# A nanobody against DsrE, residue by residue

## The starting design and how it sits

The starting design is a 116-residue nanobody set against a mostly helical surface of the sulfur reduction protein DsrE from Arenibacter. All structures and binding effects described here are predicted by computation, and none is measured.

Target sequence: MKTTFLRTSILILTFILGGTINAQEKKTNHYAVMTTKIQQLKPITLASASLLEEDGDLFGSFETIIYGKEVTSLTDKKLMEPYLKMAKEAKVTLVVCKMALNKFQVSEKDIPKEFKVVPNAFTYYLQLQKKGVMGLSL

Starting nanobody: EVQLVESGGGQVETGGSLRLSCQASGSISSILVLAWFRQRPGKEREFVATIFIVLGYPTYGSSVKGRFTISRDNAKSTVYLQMNSLKPEDTAVYYCYARLDEGKSWGQGTQVTVSS

Modelled complex:
């Protein structure tokens, strides 16, 4: 592991380069997945769980962005309850498209409060990719 | 608050098996993740196995994959680590770990010793 190599090298490194501090903010990994289908939430969340375990401290964020007609399913609290807990388990931020909510006549008050609402899922996804977020669109 | 109590550690010969148990108590509904970690002599604590409560998805460290199995008994609020084909390098203190809605909890640890 890089940490083990770092421990061994740090005892020597303090005298090699003459005072430059190479401590920098860790670059973390950021992920986003877009979907129109509620039934895909579990496999997407499983992907986050795998990356969370693989990355350890390098895991930054994982966002699942929901748009399309199935936003109407977000009002069913019994249906959504397991997905909300799965998301917490695997550190997934759930995101929903405001344009989709409006198109299908879903009020923000009627969906789980855990959802981050963004004006336009496509714009938001592209903005994330401009920041270096690794993305999939399903 | 969640309390974790491990049991099932002990001494076993190479190639043998042990089953560790971890009993959870307190605010059990706040548990998101249960896991096993271990600390081998002279080493830092390392990941062994995880199970996500609602997802049910188990993951394993590369050194134990195929030999160890994590499982859960929901009715008893207990997580298990079945350890098969044990090797001397599996000798360690094994810790139960819980990640909660807020915070984390560790057990006290149980010693596993694998002899030649």
């Amino acid at each position: 592991m890089k940490t083990t190599f770092l421990r061994t090298s740090i005892l020597i490194l303090t005298f090699i380069l003459g005072g430059t501090i190479n401590a920098q903010e860790k670059k973390t990994n950021h992920y986003a997945v877009m979907t129109t289908k509620i039934q895909q939430l579990k496999p997407i969340t499983l992907a986050s769980a795998s990356l969370l375990e693989e990355d350890g401290d390098l895991f930054g964020s994982f966002e699942t962005i929901i748009y399309g007609k199935e936003v109407t399913s977000l009002t069913d609290k019994k249906l959504m309850e397991p997905y909300l807990k799965m998301a917490k388990e695997a550190k997934v931020t759930l995101v929903v498209c405001k344009m989709a909510l409006n198109k299908f006549q879903v009020s923000e008050k009627d969906i789980p409060k855990e959802f981050k609402v963004v004006p336009n899922a496509f714009t938001y996804y592209l903005q994330l990719q401009k920041k270096g977020v690794m993305g999939l669109s399903l | 608050e969640v309390q974790l109590v491990e049991s099932g550690g002990g001494q076993v010969e190479t190639g043998g098996s042990l089953r560790l148990s971890c009993q959870a108590s307190g605010s059990i509904s706040s548990i998101l993740v249960l896991a096993w970690f271990r600390q081998r002599p002279g080493k830092e604590r390392e990941f062994v196995a995880t199970i996500f409560i609602v997802l049910g998805y188990p993951t394993y460290g590369s050194s134990v994959k195929g030999r160890f199995t994590i499982s859960r008994d929901n009715a008893k609020s207990t997580v298990y680590l079945q350890m098969n084909s044990l090797k001397p390098e599996d000798t360690a203190v094994y810790y139960c770990y819980a990640r909660l809605d807020e915070g984390k909890s560790w057990g006290q640890g149980t010693q596993v010793t694998v002899s030649s």

Residues are numbered sequentially along each chain, without an antibody numbering scheme.

Of the binder's three recognition loops, CDR2 supplies most of the contact. Its Phe52, Val54, Leu55, Tyr57 and Thr59 rest on the target's helices, while Ile53, Val54 and Leu55 make backbone hydrogen bonds to target Glu89. Ser29 and Leu32 of CDR1, with Arg99 and Asp101 of CDR3, meet the charged stretch from target Lys85 to Lys91. In the binder's framework, Glu44 pairs with target Arg7.

Each variant is compared with the parent sequence, meaning the best design up to that point.

## CDR3 and the CDR2 face

The edit Asp101Lys reverses the charge of a binder residue that forms a salt bridge with target Lys88. Predicted affinity decreases sharply, and the parent sequence is kept. The variant cannot be placed reliably on the target, so its contacts are unknown. A likely cause is that attraction to Lys88 has turned into repulsion.

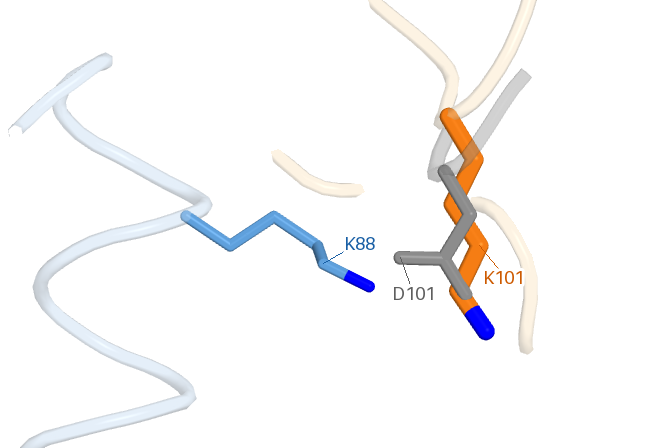
Asp101Lys beside target Lys88, with the old side chain in gray, the new one in orange and the target residue in blue. Throughout, dashed lines are the polar contacts of just the one model drawn; a bond that most other predictions lack is treated as absent in the text.

In CDR2, Tyr57Ala removes a side chain that lies against target Leu46 and hydrogen-bonds to target Ser50. Predicted binding is about the same, and the edit is not adopted. Alanine only grazes Leu46, which suggests that the ring and its hydrogen bond bring little net benefit in this parent sequence.

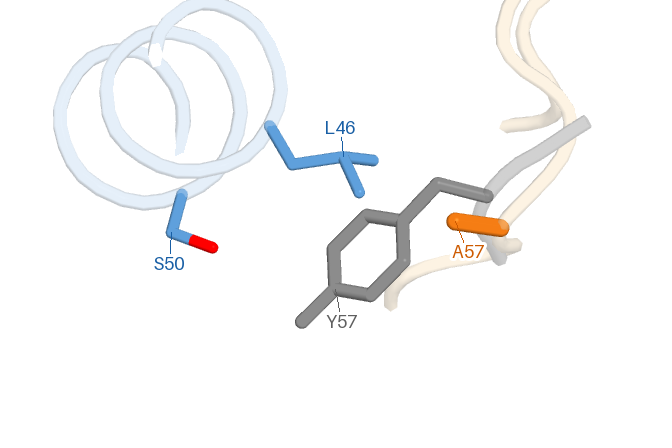
Tyr57Ala with target Leu46 and Ser50.

Phe52Asp puts a short acid in place of a binder ring that rests on target Ala49 and Glu89. This is expected to reduce affinity greatly, so phenylalanine stays. No dependable bound arrangement emerges. The edit probably costs twice, removing nonpolar surface and bringing a negative charge near target Glu53 and Glu89.

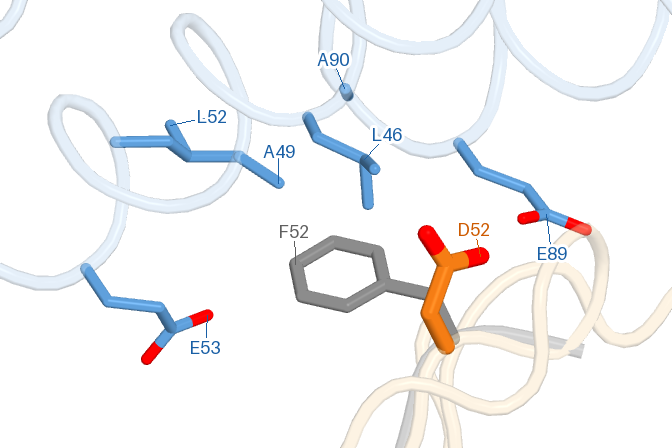
Phe52Asp laid onto the parent's pose, with target Leu46, Ala49, Leu52, Glu53, Glu89 and Ala90.

Thr50Asn exchanges small polar residues at a CDR2 position with no consistent target contact. Predicted affinity is essentially unchanged, and the parent sequence stands. Asparagine also fails to engage the target, so there seems to be little here for the swap to gain or lose.

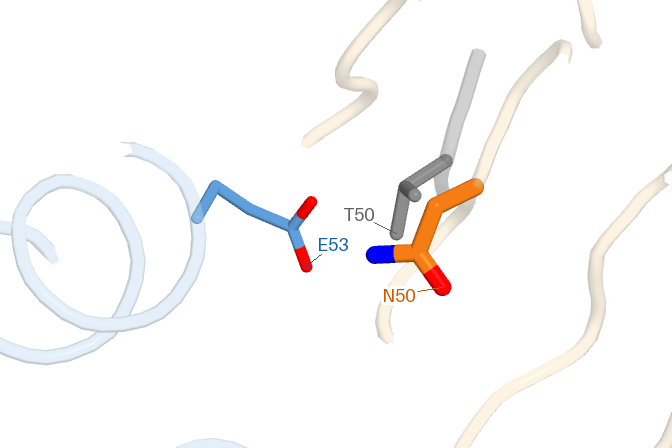
Thr50Asn with target Glu53.

Pro58Ile alters another CDR2 residue that makes no lasting contact with the target. Predicted affinity increases, and this variant becomes the parent sequence. Ile58 stays off the target too, but its neighbours gain: binder Tyr57 settles against target Ser50, and binder Thr59 hydrogen-bonds to target Glu53. Proline restricts the backbone, so replacing it may let the adjacent side chains sit more favorably.

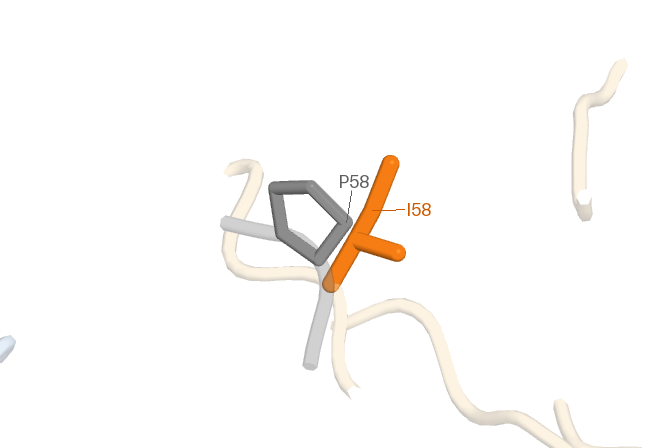
Pro58Ile, with no target residue near enough to be drawn.

## Around target Lys88 and Leu46

Asp101Pro replaces the binder's salt-bridge partner for target Lys88 with a rigid, uncharged residue. Predicted binding is weaker, and aspartate is retained. Pro101 has no stable contact with the target. Elsewhere, binder Val33 meets target Glu89, binder Phe47 meets target Glu53, and binder Arg99 hydrogen-bonds to the backbone of Lys88. These gains apparently do not repay the lost charge pair.

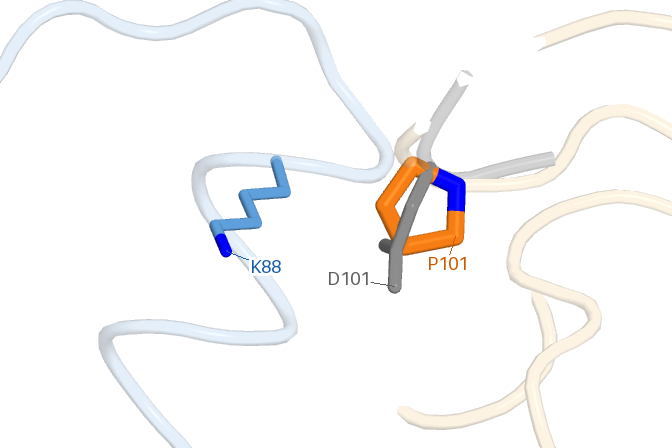
Asp101Pro beside target Lys88.

Tyr57Phe takes the hydroxyl off a binder ring that now lies across target Leu46, Ala49 and Ser50. The edit leaves predicted affinity about level and is not carried forward. Phenylalanine covers the same residues, so the hydroxyl appears dispensable.

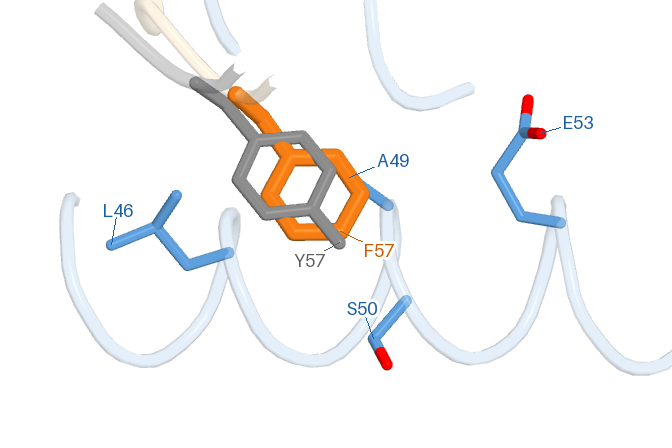
Tyr57Phe with target Leu46, Ala49, Ser50 and Glu53.

The variant Leu32Asn/Ile58Thr makes two binder positions polar. Leu32 leans on target Lys88 and Glu89, whereas Ile58 has no regular partner on the target. Together the edits are expected to reduce affinity, and both are dropped. Asn32 touches the same residues as leucine, and Thr58 remains out of contact. Lysine and glutamate have hydrocarbon stems that may suit leucine better, but the edit at position 58 could also be responsible.

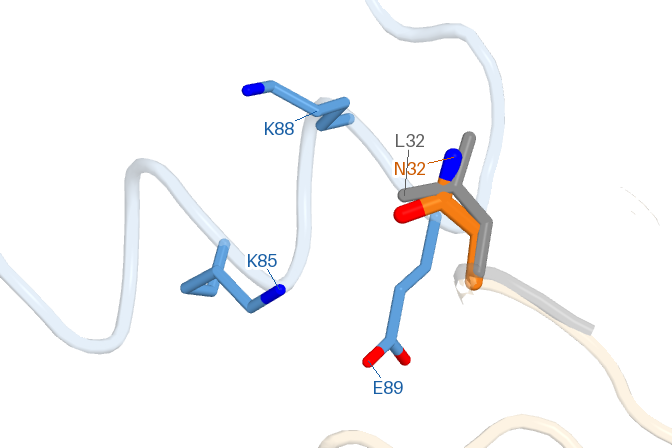
Leu32Asn with target Lys85, Lys88 and Glu89, the parent binder laid onto the variant's pose.

With Asp101Phe, an aromatic ring replaces the binder acid paired with target Lys88. Predicted affinity decreases, leaving the parent sequence in place. The ring does lie against Lys88, and binder Phe47 gains contact with target Glu53. Taken with the lysine and proline variants, this suggests that position 101 contributes mainly through its negative charge.

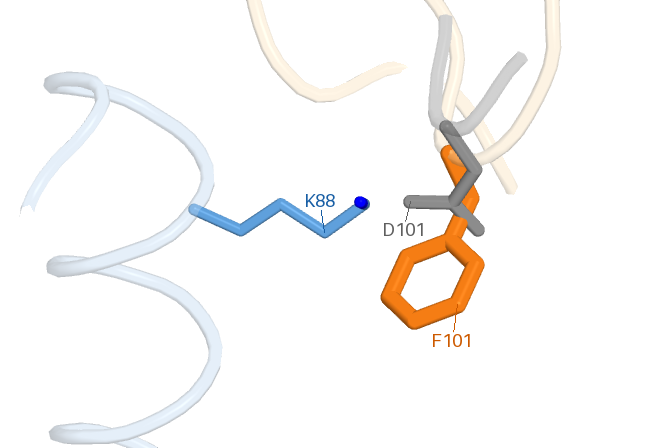
Asp101Phe beside target Lys88.

Tyr57Leu/Arg99Leu changes both CDR2 and CDR3. Tyr57 covers target Leu46, Ala49 and Ser50, while Arg99 hydrogen-bonds to the backbone of target Glu89 and lies against the like-charged target Lys91. Predicted binding is weaker for the pair, and neither edit is kept.

Leu57 reaches only Leu46, and Leu99 just brushes target Lys88 and Glu89. Binder Val33 and Phe47 gain contacts, but binder Phe52 loses target Leu52, and binder Glu44 comes near another acid, target Asp57. The lost ring contacts, the lost hydrogen bond or both may outweigh any relief from repulsion at Lys91.

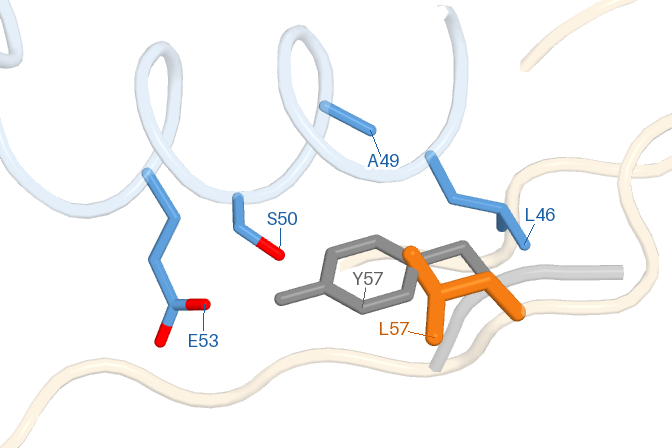
Tyr57Leu with target Leu46, Ala49, Ser50 and Glu53.

Leu32Ser shortens the CDR1 side chain that rests on target Lys88 and Glu89. Predicted affinity falls steeply, so leucine stays. Serine keeps only the Glu89 contact, and the hydrogen bond from binder Thr59 to target Glu53 also disappears. Because this edit comes alone, it supports the idea that position 32 needs nonpolar bulk to cover the target's side-chain stems.

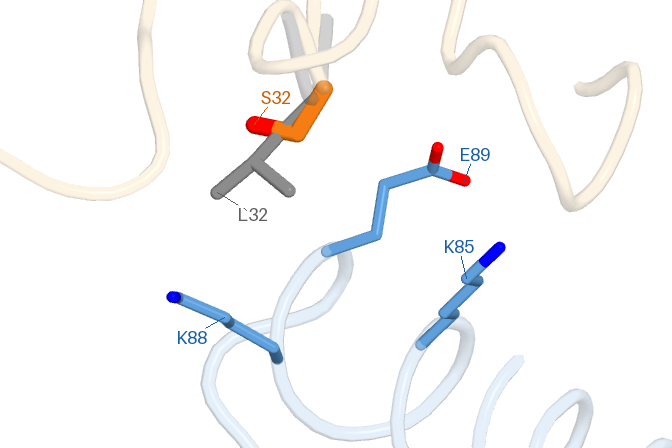
Leu32Ser with target Lys85, Lys88 and Glu89.

## CDR2 at target Glu53 and Met86

Thr50Arg/Thr59Val edits two binder threonines near target Glu53. Thr50 hardly reaches that acid, while Thr59 touches it and forms a hydrogen bond. The combination is expected to enhance affinity, and both edits enter the parent sequence.

Arg50 lies along Glu53 and forms a salt bridge with it. Val59, similar in shape to threonine, keeps the contact without the hydrogen bond. Arginine's reach and charge offer a plausible explanation, since the shorter, neutral asparagine made little difference at position 50. Still, neither edit is tested alone, so the credit belongs to the pair.

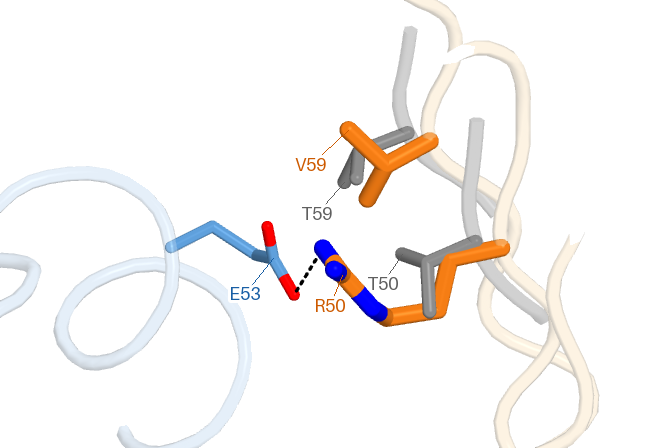
Thr50Arg/Thr59Val around target Glu53.

Leu55Met puts a longer, unbranched side chain where the binder's leucine nestles against target Thr45, Leu46 and Met86, its backbone bonded to target Glu89. Predicted binding is much weaker, and the edit is discarded.

Methionine keeps those interactions and also presses on target Ala49, Glu89 and Ala90. Binder Tyr57 gains a hydrogen bond to target Ser50, while binder Phe52 loses target Leu52. These contacts do not explain so large a drop. Crowding or the cost of ordering a flexible side chain might contribute, since touching more residues need not mean fitting better.

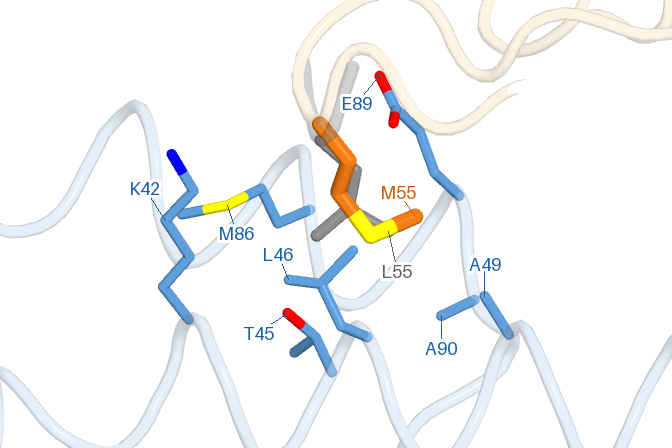
Leu55Met among target Lys42, Thr45, Leu46, Ala49, Met86, Glu89 and Ala90.

## CDR1 and CDR3 around target Glu89

Leu32Ser is now made in the updated parent sequence, where the leucine touches target Lys85, Lys88 and Glu89. Again predicted affinity decreases greatly, and leucine is retained. Serine contacts only Glu89, and binder Ser29 loses its backbone hydrogen bond to Lys85. The same result in two backgrounds strengthens the inference that leucine's bulk helps seat CDR1.

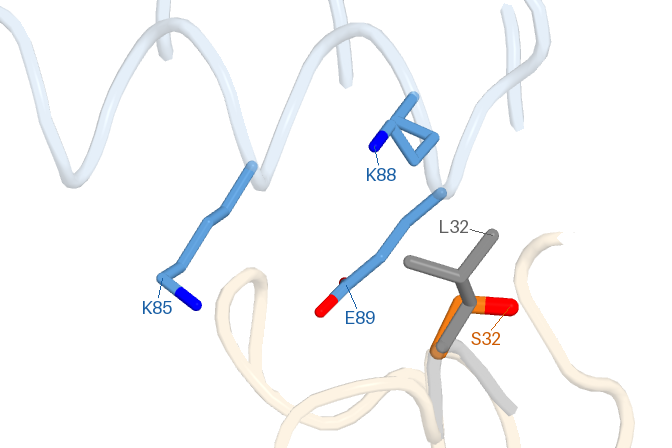
Leu32Ser in the updated parent sequence, with target Lys85, Lys88 and Glu89.

Arg99Lys preserves the positive charge of a binder residue that hydrogen-bonds to the backbone of target Glu89, close to target Lys91. The swap is expected to reduce affinity and is not kept. Lysine remains near the like charge but lacks the hydrogen bond, and the backbone bond from binder Ile53 to Glu89 goes too. Arginine's longer side chain and broad guanidinium group probably reach the target backbone in a way that lysine cannot.

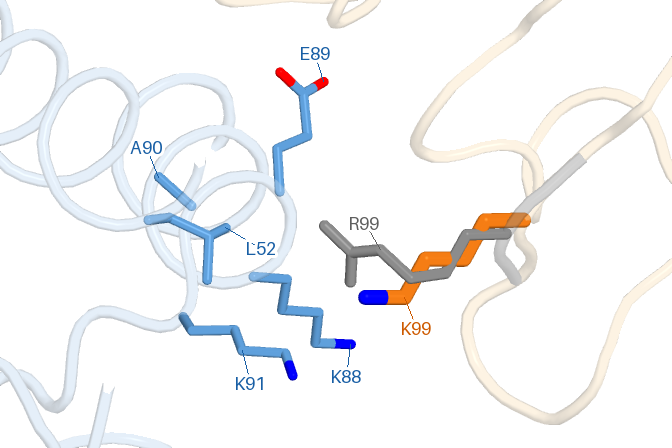
Arg99Lys with target Leu52, Lys88, Glu89, Ala90 and Lys91.

## The CDR2 rings beside target Ala49

Tyr57Val places a small, branched residue where the binder's ring spans target Leu46, Ala49 and Ser50. Predicted binding is far weaker, so tyrosine remains. Valine only skims Leu46, and binder Val54 loses target Pro82, although binder Arg99 gains contact with target Lys91.

Loss of the ring alone is an incomplete explanation, because alanine was tolerated in the starting design. Valine's branching next to the backbone may disturb the loop, or the ring may matter more in the present parent sequence.

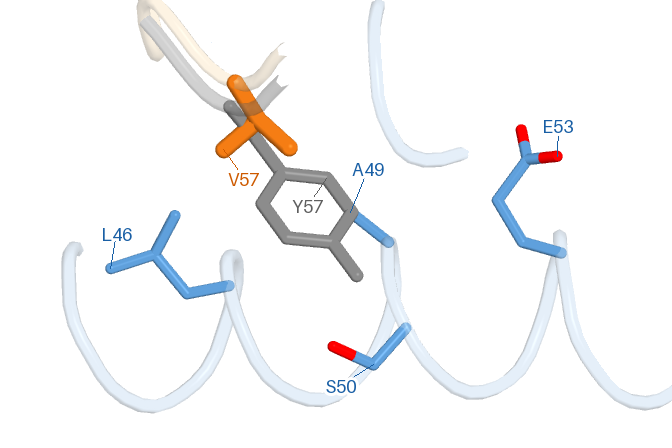
Tyr57Val with target Leu46, Ala49, Ser50 and Glu53.

Phe52Tyr adds a hydroxyl to the binder ring that touches target Ala49, Leu52, Glu53 and Glu89. Predicted affinity increases, and the edit is carried forward. Tyrosine gives up the Leu52 contact but keeps the others and hydrogen-bonds to Glu53. It likely suits this site by preserving aromatic packing while offering the acid a hydrogen-bond donor, neither of which aspartate could do.

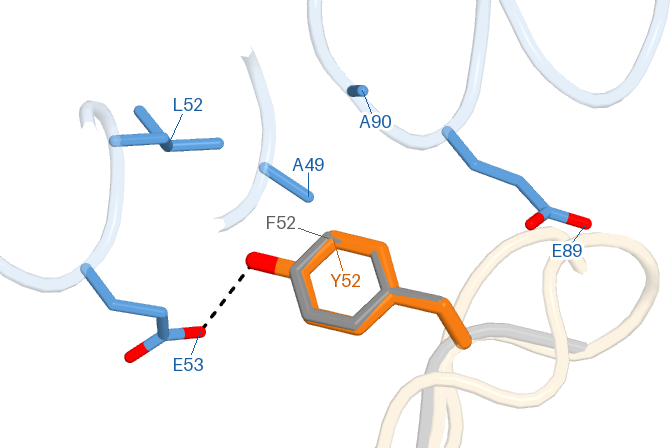
Phe52Tyr with target Ala49, Leu52, Glu53, Glu89 and Ala90.

## The whole interface

The best design overall is Thr50Arg/Phe52Tyr/Pro58Ile/Thr59Val, with every retained edit in CDR2. Its predicted binding is much stronger than that of the starting design, and its interface is modelled with confidence.

Final nanobody: EVQLVESGGGQVETGGSLRLSCQASGSISSILVLAWFRQRPGKEREFVARIYIVLGYIVYGSSVKGRFTISRDNAKSTVYLQMNSLKPEDTAVYYCYARLDEGKSWGQGTQVTVSS

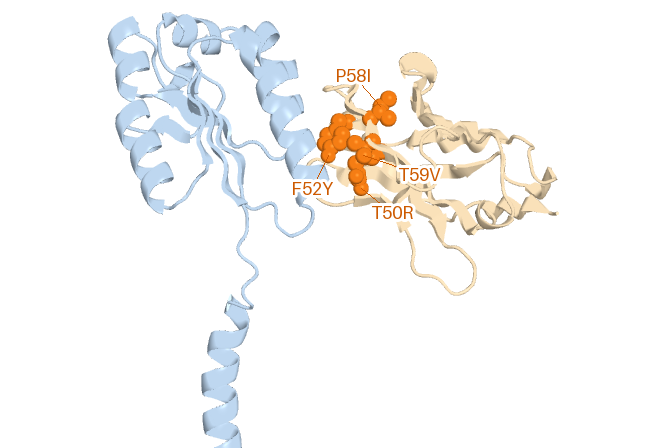
The final complex, with the target in pale blue, the binder in pale orange and side chains that differ from the start as orange spheres.

Against this target, the predictions favor a CDR2 whose backbone at positions 53 to 55 hydrogen-bonds to target Glu89, with binder Val54 and Leu55 covering the nonpolar surface around target Leu46 and Met86. At target Glu53 they favor a ring with a hydrogen-bond donor, binder Tyr52, together with the binder pair Arg50 and Val59. Binder position 57 accepts tyrosine or phenylalanine, and position 58 does better with isoleucine than proline, apparently through its neighbours.

Along target Lys88 and Glu89, the favored binder residues are a bulky nonpolar leucine at 32, an arginine at 99 to reach the target backbone, and an aspartate at 101 to pair with the lysine. The predictions argue against serine at 32, aspartate at 52, methionine at 55, valine at 57, lysine at 99 and giving up the negative charge at 101.